Side-chain swaps in a nanobody against a glutathione peroxidase

The target was glutathione peroxidase from Bdellovibrionota.

Target sequence: MKYFLTLLLLSFNLHANSFFDGIELKSARGKDLKISKGPVLVVNIATRCGYTPQLDELEKLSQTYAKKGLTVIGIPSNDFGGQTPESDEDVAKFCKLNYGVSFPITKKTIVSGSEKVELYKKLIKSSKETQDIQWNFEKFLISSDGSVVQRFSSTIKPESKEIKAAIDKLLP

Starting nanobody, numbered sequentially along the chain: EVQLQASGGGLVQAGGSLRLSCAASRSISNALFSGWYRQAPGKQRELVASISRDGTTYYPDSVKGRFAISRDNAENTVYLQMNSLKPEDTAVYYCNTLYKKPGQFWGQGTQVTVSS

The two are predicted to dock like this:
């Protein structure tokens, strides 16, 4: 009587911030991104938008709060007017070369409409404002335990008092 | 402030050509991108051509091979050559520049109408 217990290793998308459990996040080069413990600022970004200079402020925000546990994530999307037409790698290169971005940039993702990815379904459902993504550079701030999601419109600058105060409330 | 003056639109029969011009009041040699967008009634404004600082061009599949963007840095002018025009190319066309600072600027639109 031989039982071979085949341990089926299921690929789990586990993260230290539990909001992202079961969420697939891949870098511009297709490698798995693991979200660290701490609050997360998720921003849908573009390369050819009037708000694209916000990448400079996002980098400054990331530098200010990284040691306190904040993770900034840029999610490129071509959903709004075709304003991010490059390949995934060229989007990341654009952000690095022109804005000095050091925070993670994912693969391009659908963030609006019926084909939006699970991350954006969850972000919208978990926020107080349940309308679809309206434009480039909308921001979602997620608490360390994943229980609180705050949404900021495209016009709210990353280094605004509003966003900084919200981050400060989520940090020890 | 950067002012962009778009011109060259008009009425053309299907299969025809038009050349759009966009004159800038500021040097375009340092723009991250210069480009052309179009907007048909009830539709979102969409990119149809861009040219980066290093001269790399980009086109969506809907116009690739028919449209050509170019620029003349000495004249501070961006051009869009539109060939083999189709009725679905009918739109208001907008030129655009993006600088790292102070950001993005738009021209006023020029109407392109392609008759069948």
């Amino acid at each position: 009587m031989k039982y071979f217990l085949t341990l089926l290793l299921l690929s789990f998308n586990l993260h230290a911030n539990s909001f992202f459990d079961g969420i697939e996040l891949k870098s511009a080069r297709g490698k798995d991104l693991k979200i660290s413990k701490g609050p997360v600022l998720v921003v849908n970004i573009a390369t050819r938008c009037g708000y694209t200079p916000q990448l400079d402020e996002l980098e400054k925000l990331s530098q200010t709060y990284a040691k306190k546990g904040l993770t900034v994530i840029g999610i490129p999307s071509n959903d709004f007017g075709g304003q991010t037409p490059e390949s995934d790698e060229d989007v990341a290169k654009f952000c690095k070369l022109n804005y000095g971005v050091s925070f993670p940039i994912t693969k391009k993702t659908i963030v609006s409409g019926s084909e939006k990815v699970e991350l954006y379904k969850k972000l919208i459902k978990s926020s107080k404002e349940t309308q679809d993504i309206q434009w480039n550079f909308e921001k979602f701030l997620i608490s360390s335990d994943g229980s609180v999601v705050q949404r900021f419109s495209s016009t709210i600058k990353p280094e605004s008092k509003e966003i900084k105060a919200a981050i400060d409330k989520l940090l020890p | 402030e950067v002012q962009l003056q778009a011109s060259g639109g008009g009425l053309v029969q299907a299969g025809g050509s038009l050349r759009l011009s966009c004159a800038a009041s500021r040097s375009i040699s340092n723009a991250l991108f210069s480009g052309w967008y179009r907007q048909a009634p009830g539709k979102q404004r969409e990119l149809v051509a861009s040219i980066s600082r290093d001269g790399t061009t980009y086109y969506p599949d809907s116009v690739k091979g028919r449209f050509a963007i170019s620029r003349d840095n000495a004249e501070n002018t961006v051009y869009l050559q539109m060939n083999s025009l189709k009725p679905e190319d009918t739109a208001v066309y907008y030129c655009n520049t993006l600088y790292k600072k102070p950001g993005q600027f738009w021209g006023q639109g020029t109407q392109v109408t392609v008759s069948s």

All judgments of binding came from a predicted score for the interface, with structures and outcomes alike computed rather than measured.

The first mutant combined L32F in CDR1 with R53S in CDR2, and was a far poorer predicted binder than the starting design. L32 had rested against the target's F94, N98 and Y99, while R53 only grazed N98. The mutant could not be placed reliably on the target. A rigid ring may have fitted this helical patch less well than leucine, but the two swaps were not separated.

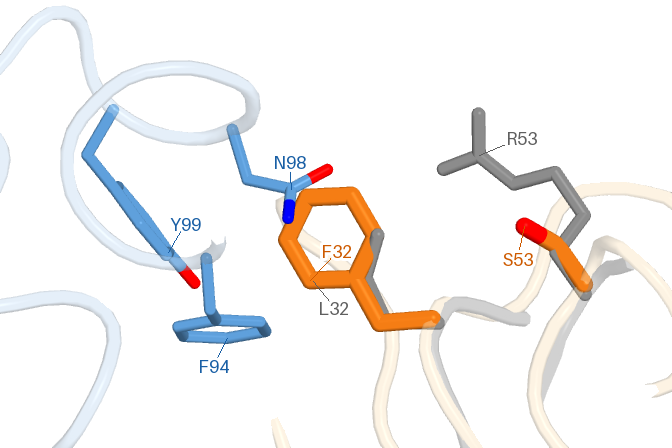
L32F and R53S near target F94, N98 and Y99, with old side chains in gray, new ones in orange and target residues in blue. Here and below, any dashes link polar atoms that lie close in one sampled model; a bond that most other predictions lack is treated as absent in the text.

S50Y, in CDR2, was predicted to weaken binding greatly. The serine had lain against the target's R48 and hydrogen-bonded to it. Tyrosine gave no dependable complex, probably because it is much bulkier and holds its hydroxyl far from the backbone.

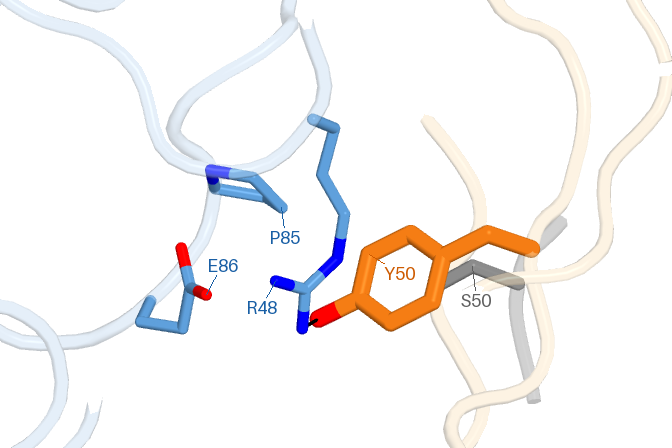
S50Y beside target R48, P85 and E86.

The pair L32R and R53E was far inferior by the score. No binding orientation emerged with confidence. Placing a charge where leucine had met the target's F94 and Y99 rings was a plausible cause, although the charge reversal at binder position 53 may have contributed.

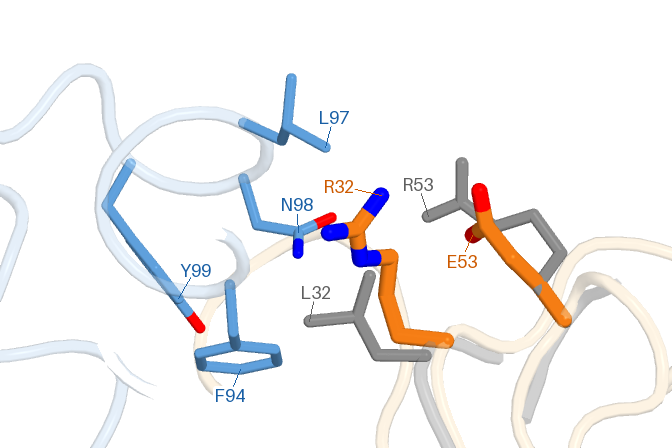
L32R and R53E overlaid on the earlier pose, with target F94, L97, N98 and Y99.

K101T, in CDR3, was predicted to be about neutral. Neither lysine nor threonine kept a steady contact with the target, which probably explained the indifference. The swap was not kept.

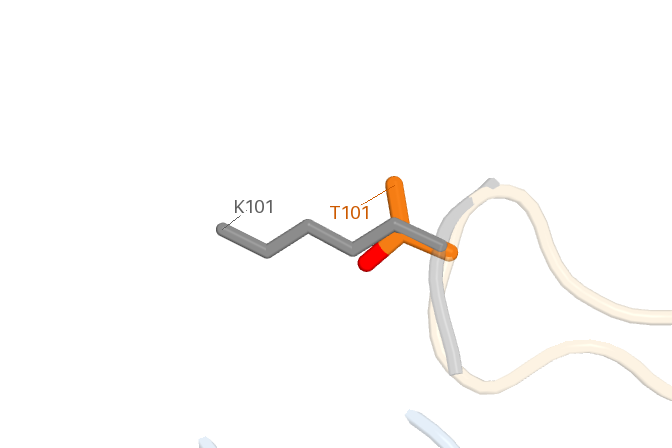
K101T, with no target residue close enough to be drawn.

The CDR1 swap F33K was expected to reduce affinity sharply. Phenylalanine had nestled against the target's T47, R48 and F94, whereas the lysine mutant had no well-defined fit. Losing the ring and bringing a positive charge next to R48 were both likely costs.

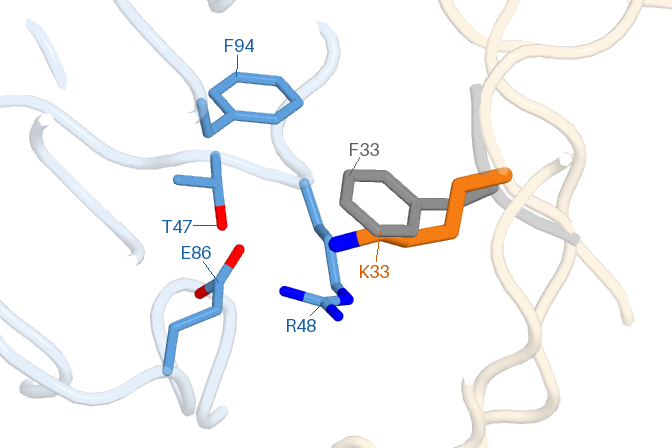
F33K overlaid on the earlier pose, with target T47, R48, E86 and F94.

Y58F in CDR2, together with K100S in CDR3, gave a poorer predicted binder. F58 preserved the tyrosine's contact with the target's P85 and also reached E86. K100 had hydrogen-bonded to the target backbone at N98 and lain against Y99, but the short serine only brushed those residues and the target's P53. This looked the likelier cause, though the missing tyrosine hydroxyl could also have mattered.

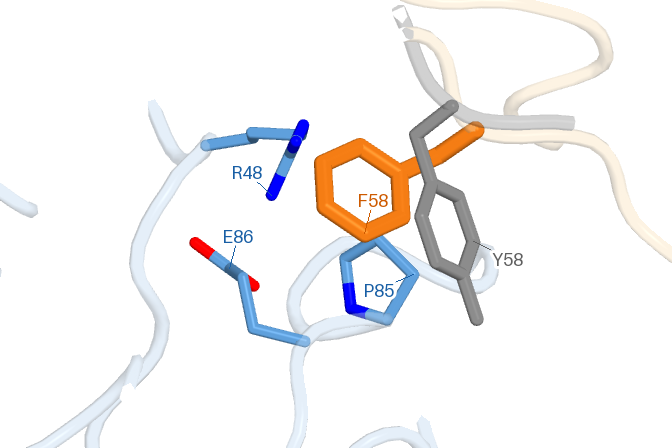
Y58F near target R48, P85 and E86.

Combining R53P with K100G was predicted to be strongly deleterious. Glycine left no side chain to reach the target's N98 and Y99, and proline may have distorted CDR2. With no trustworthy model of the complex, the blame could not be divided.

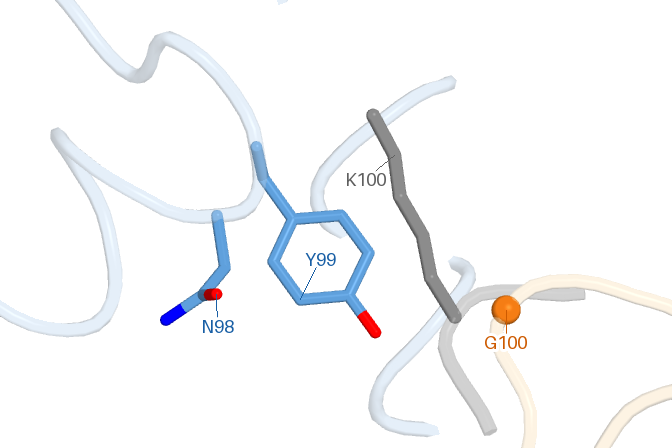
K100G overlaid on the earlier pose, with target N98 and Y99.

K100N alone made a much poorer predicted binder. Its placement on the target was uncertain. Asparagine can donate hydrogen bonds, so the result suggested that lysine's reach or charge mattered: its long chain could lie along the target's Y99 while presenting an amine to the N98 backbone. The contacts did not explain why the earlier mutant with serine here had suffered less.

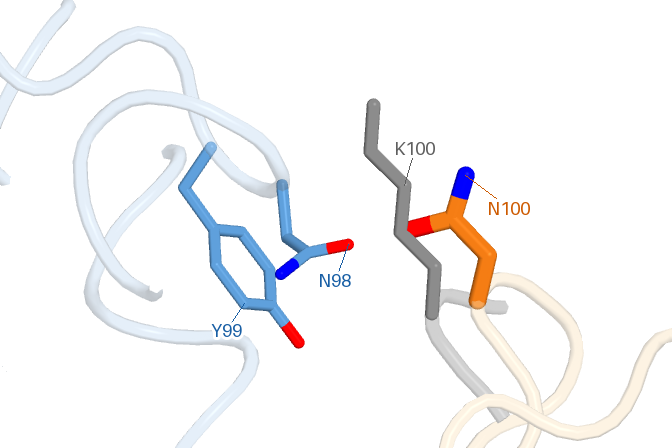
K100N superimposed on the earlier pose beside target N98 and Y99.

A mutant carrying L32M and K100T was expected to lose much of its affinity. It yielded no reliable contacts to inspect. Methionine retained leucine's nonpolar character, so suspicion fell more on threonine, which was probably too short to engage the target's N98 and Y99 as lysine had.

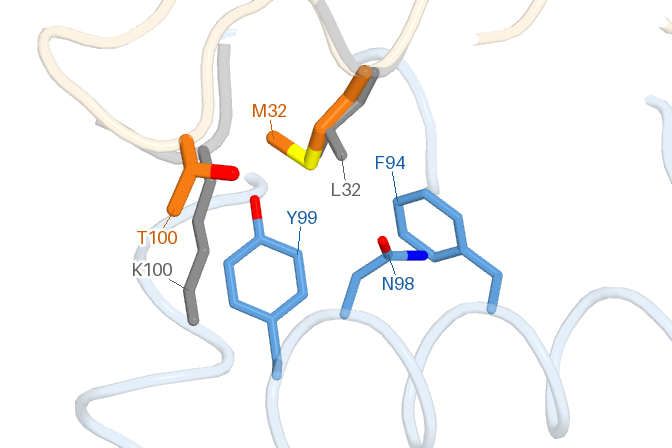
L32M and K100T overlaid on the earlier pose, with target F94, N98 and Y99.

L32Q with Y58G was predicted to weaken binding severely. One swap put a polar amide beside the target's F94 and Y99, and the other removed the ring that had covered its P85. Either could have accounted for the lack of a convincing complex.

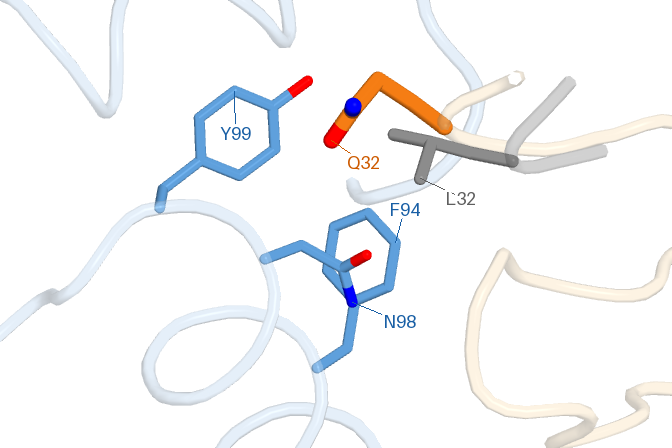
L32Q near target F94, N98 and Y99.

By the score, Y58W was far inferior to the starting design, which was still the current lead. Tyrosine had sat against the target's P85, but the tryptophan mutant found no assured position. Aromatic rings often pair well with proline, so the larger size or different shape of the indole was the probable obstacle.

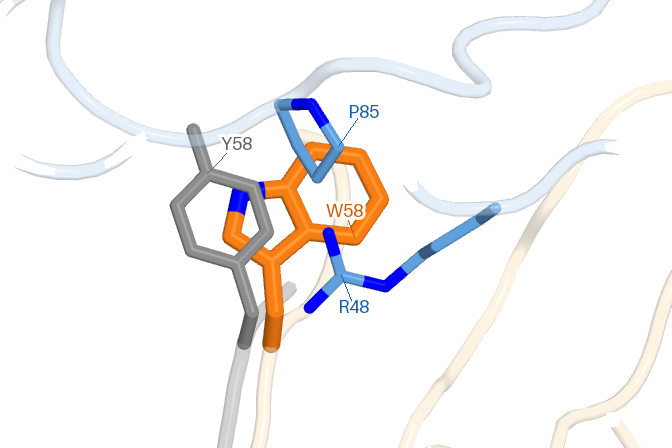
Y58W beside target R48 and P85.

T57A in CDR2, paired with L98G in CDR3, gave a better predicted binder, which became the current lead. Position 57 had no steady target contact before or after, and glycine gave up the contact that L98 had made with the target's R48. Elsewhere, hydrogen bonds appeared from binder S52 to target R48, from binder Y58 to target D90, and from binder Q104 to the target backbone at C49. Meanwhile the binder's L32, F33 and Y37 lost touch with the target's Y99, T47 and Q83, respectively. Removing the leucine may have let the nanobody settle differently around R48, but neither swap was tested alone.

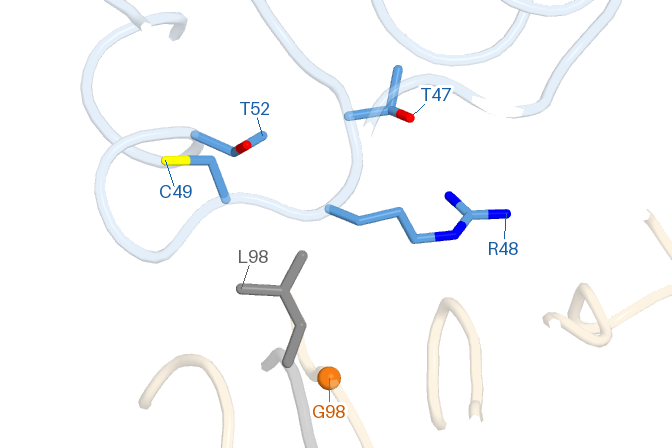
L98G near target T47, R48, C49 and T52.

Adding L32K and F33Y to the current lead was predicted to be highly deleterious. In that lead, L32 had touched the target's F94 and N98, and F33 its R48 and F94. The mutant could not be positioned with confidence, and this result alone did not distinguish the new charge from the new hydroxyl.

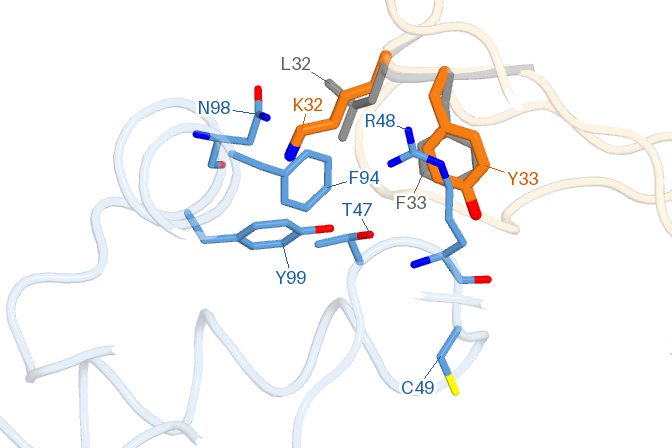
F33Y and L32K overlaid on the earlier pose, with target T47, R48, C49, F94, N98 and Y99.

F33Y by itself was expected to enhance affinity greatly, and it joined T57A and L98G in the current lead. Tyrosine met the target's R48 and F94 just as phenylalanine had. Around it, binder L32 regained target Y99, binder Y37 regained target Q83, and binder R53 formed a hydrogen bond to target N98, while binder Q104 lost its bonds to the target backbone at R48 and C49. The added hydroxyl had no evident hydrogen-bond partner on the target, so the benefit may have come from a small shift of the whole interface. The comparison also singled out L32K as the damaging swap in the preceding mutant, consistent with a nonpolar site that disfavored charge.

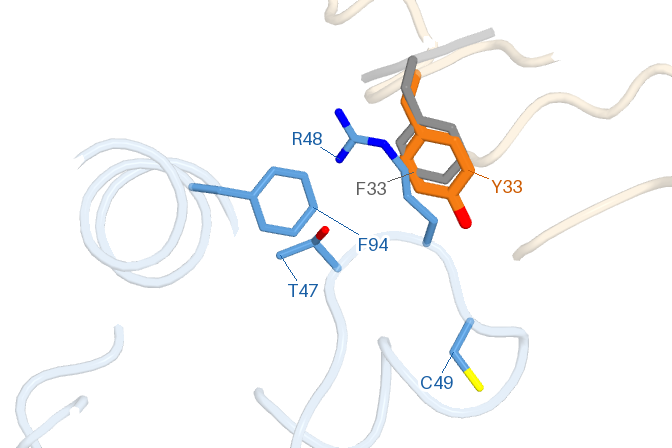
F33Y among target T47, R48, C49 and F94.

Y33S combined with S50Q was a far poorer predicted binder than the current lead. Both positions had engaged the target's R48, one through a ring and the other through a hydrogen bond. Serine removed the ring and glutamine may have crowded the small site at position 50, but no credible complex was available to tell these effects apart.

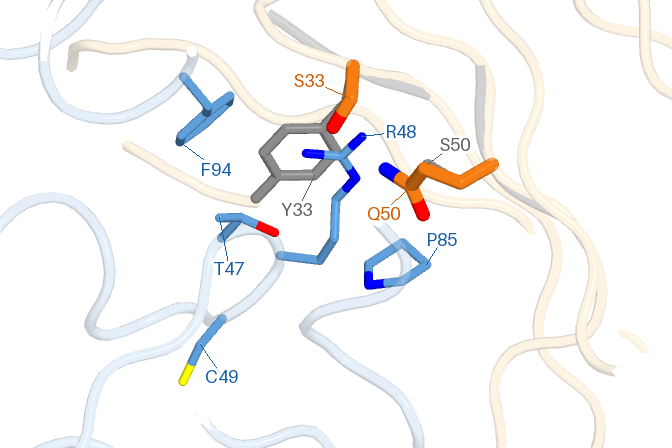
Y33S and S50Q overlaid on the earlier pose, with target T47, R48, C49, P85 and F94.

Y58L was predicted to weaken binding by a wide margin. In the current lead, tyrosine lay against the target's P85 and E86 and hydrogen-bonded to its D90. Leucine offered neither a flat face nor a hydroxyl, which may explain why the mutant had no clear binding arrangement.

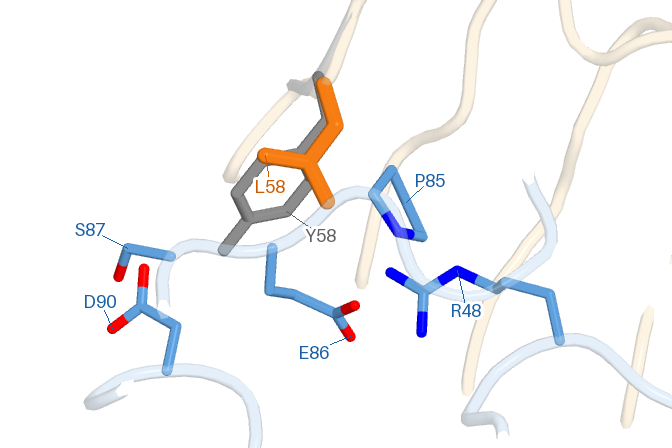
Y58L overlaid on the earlier pose, with target R48, P85, E86, S87 and D90.

The best design overall carried F33Y, T57A and L98G. It was a far better predicted binder than the starting nanobody, and its interface was modelled with confidence.

Final sequence: EVQLQASGGGLVQAGGSLRLSCAASRSISNALYSGWYRQAPGKQRELVASISRDGTAYYPDSVKGRFAISRDNAENTVYLQMNSLKPEDTAVYYCNTGYKKPGQFWGQGTQVTVSS

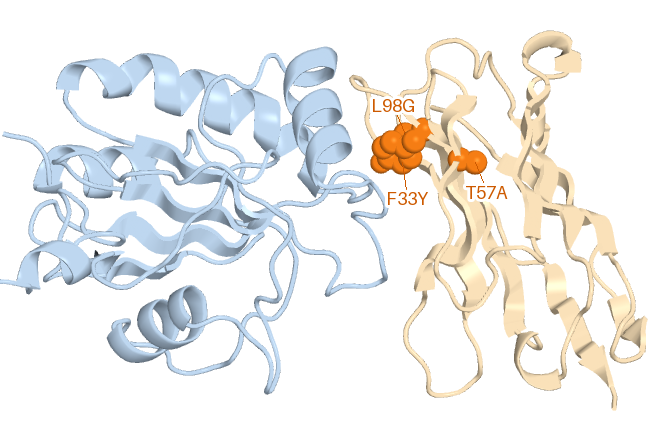
The whole final complex, with the target in pale blue, the binder in pale orange and the side chains that differ from the start as orange spheres.

The predictions favored a binder that surrounded the target's R48 with an aromatic ring at position 33, preferably tyrosine, and small hydrogen-bonding serines at 50 and 52. Glycine at binder position 98 was favored in the company of alanine at 57. The target's helical patch of F94, N98 and Y99 was best served by a nonpolar leucine at 32 and a long lysine at 100, with binder R53 adding a hydrogen bond. Tyrosine at 58 suited the target's P85, E86 and D90 by supplying both a ring and a hydroxyl. Framework L47, never varied, paired its backbone with the target's G81 and rested on G82 and P85.

The predictions argued against lysine at binder positions 32 or 33, bulk at 50, a shorter side chain at 100, and either a larger ring or an aliphatic residue at 58.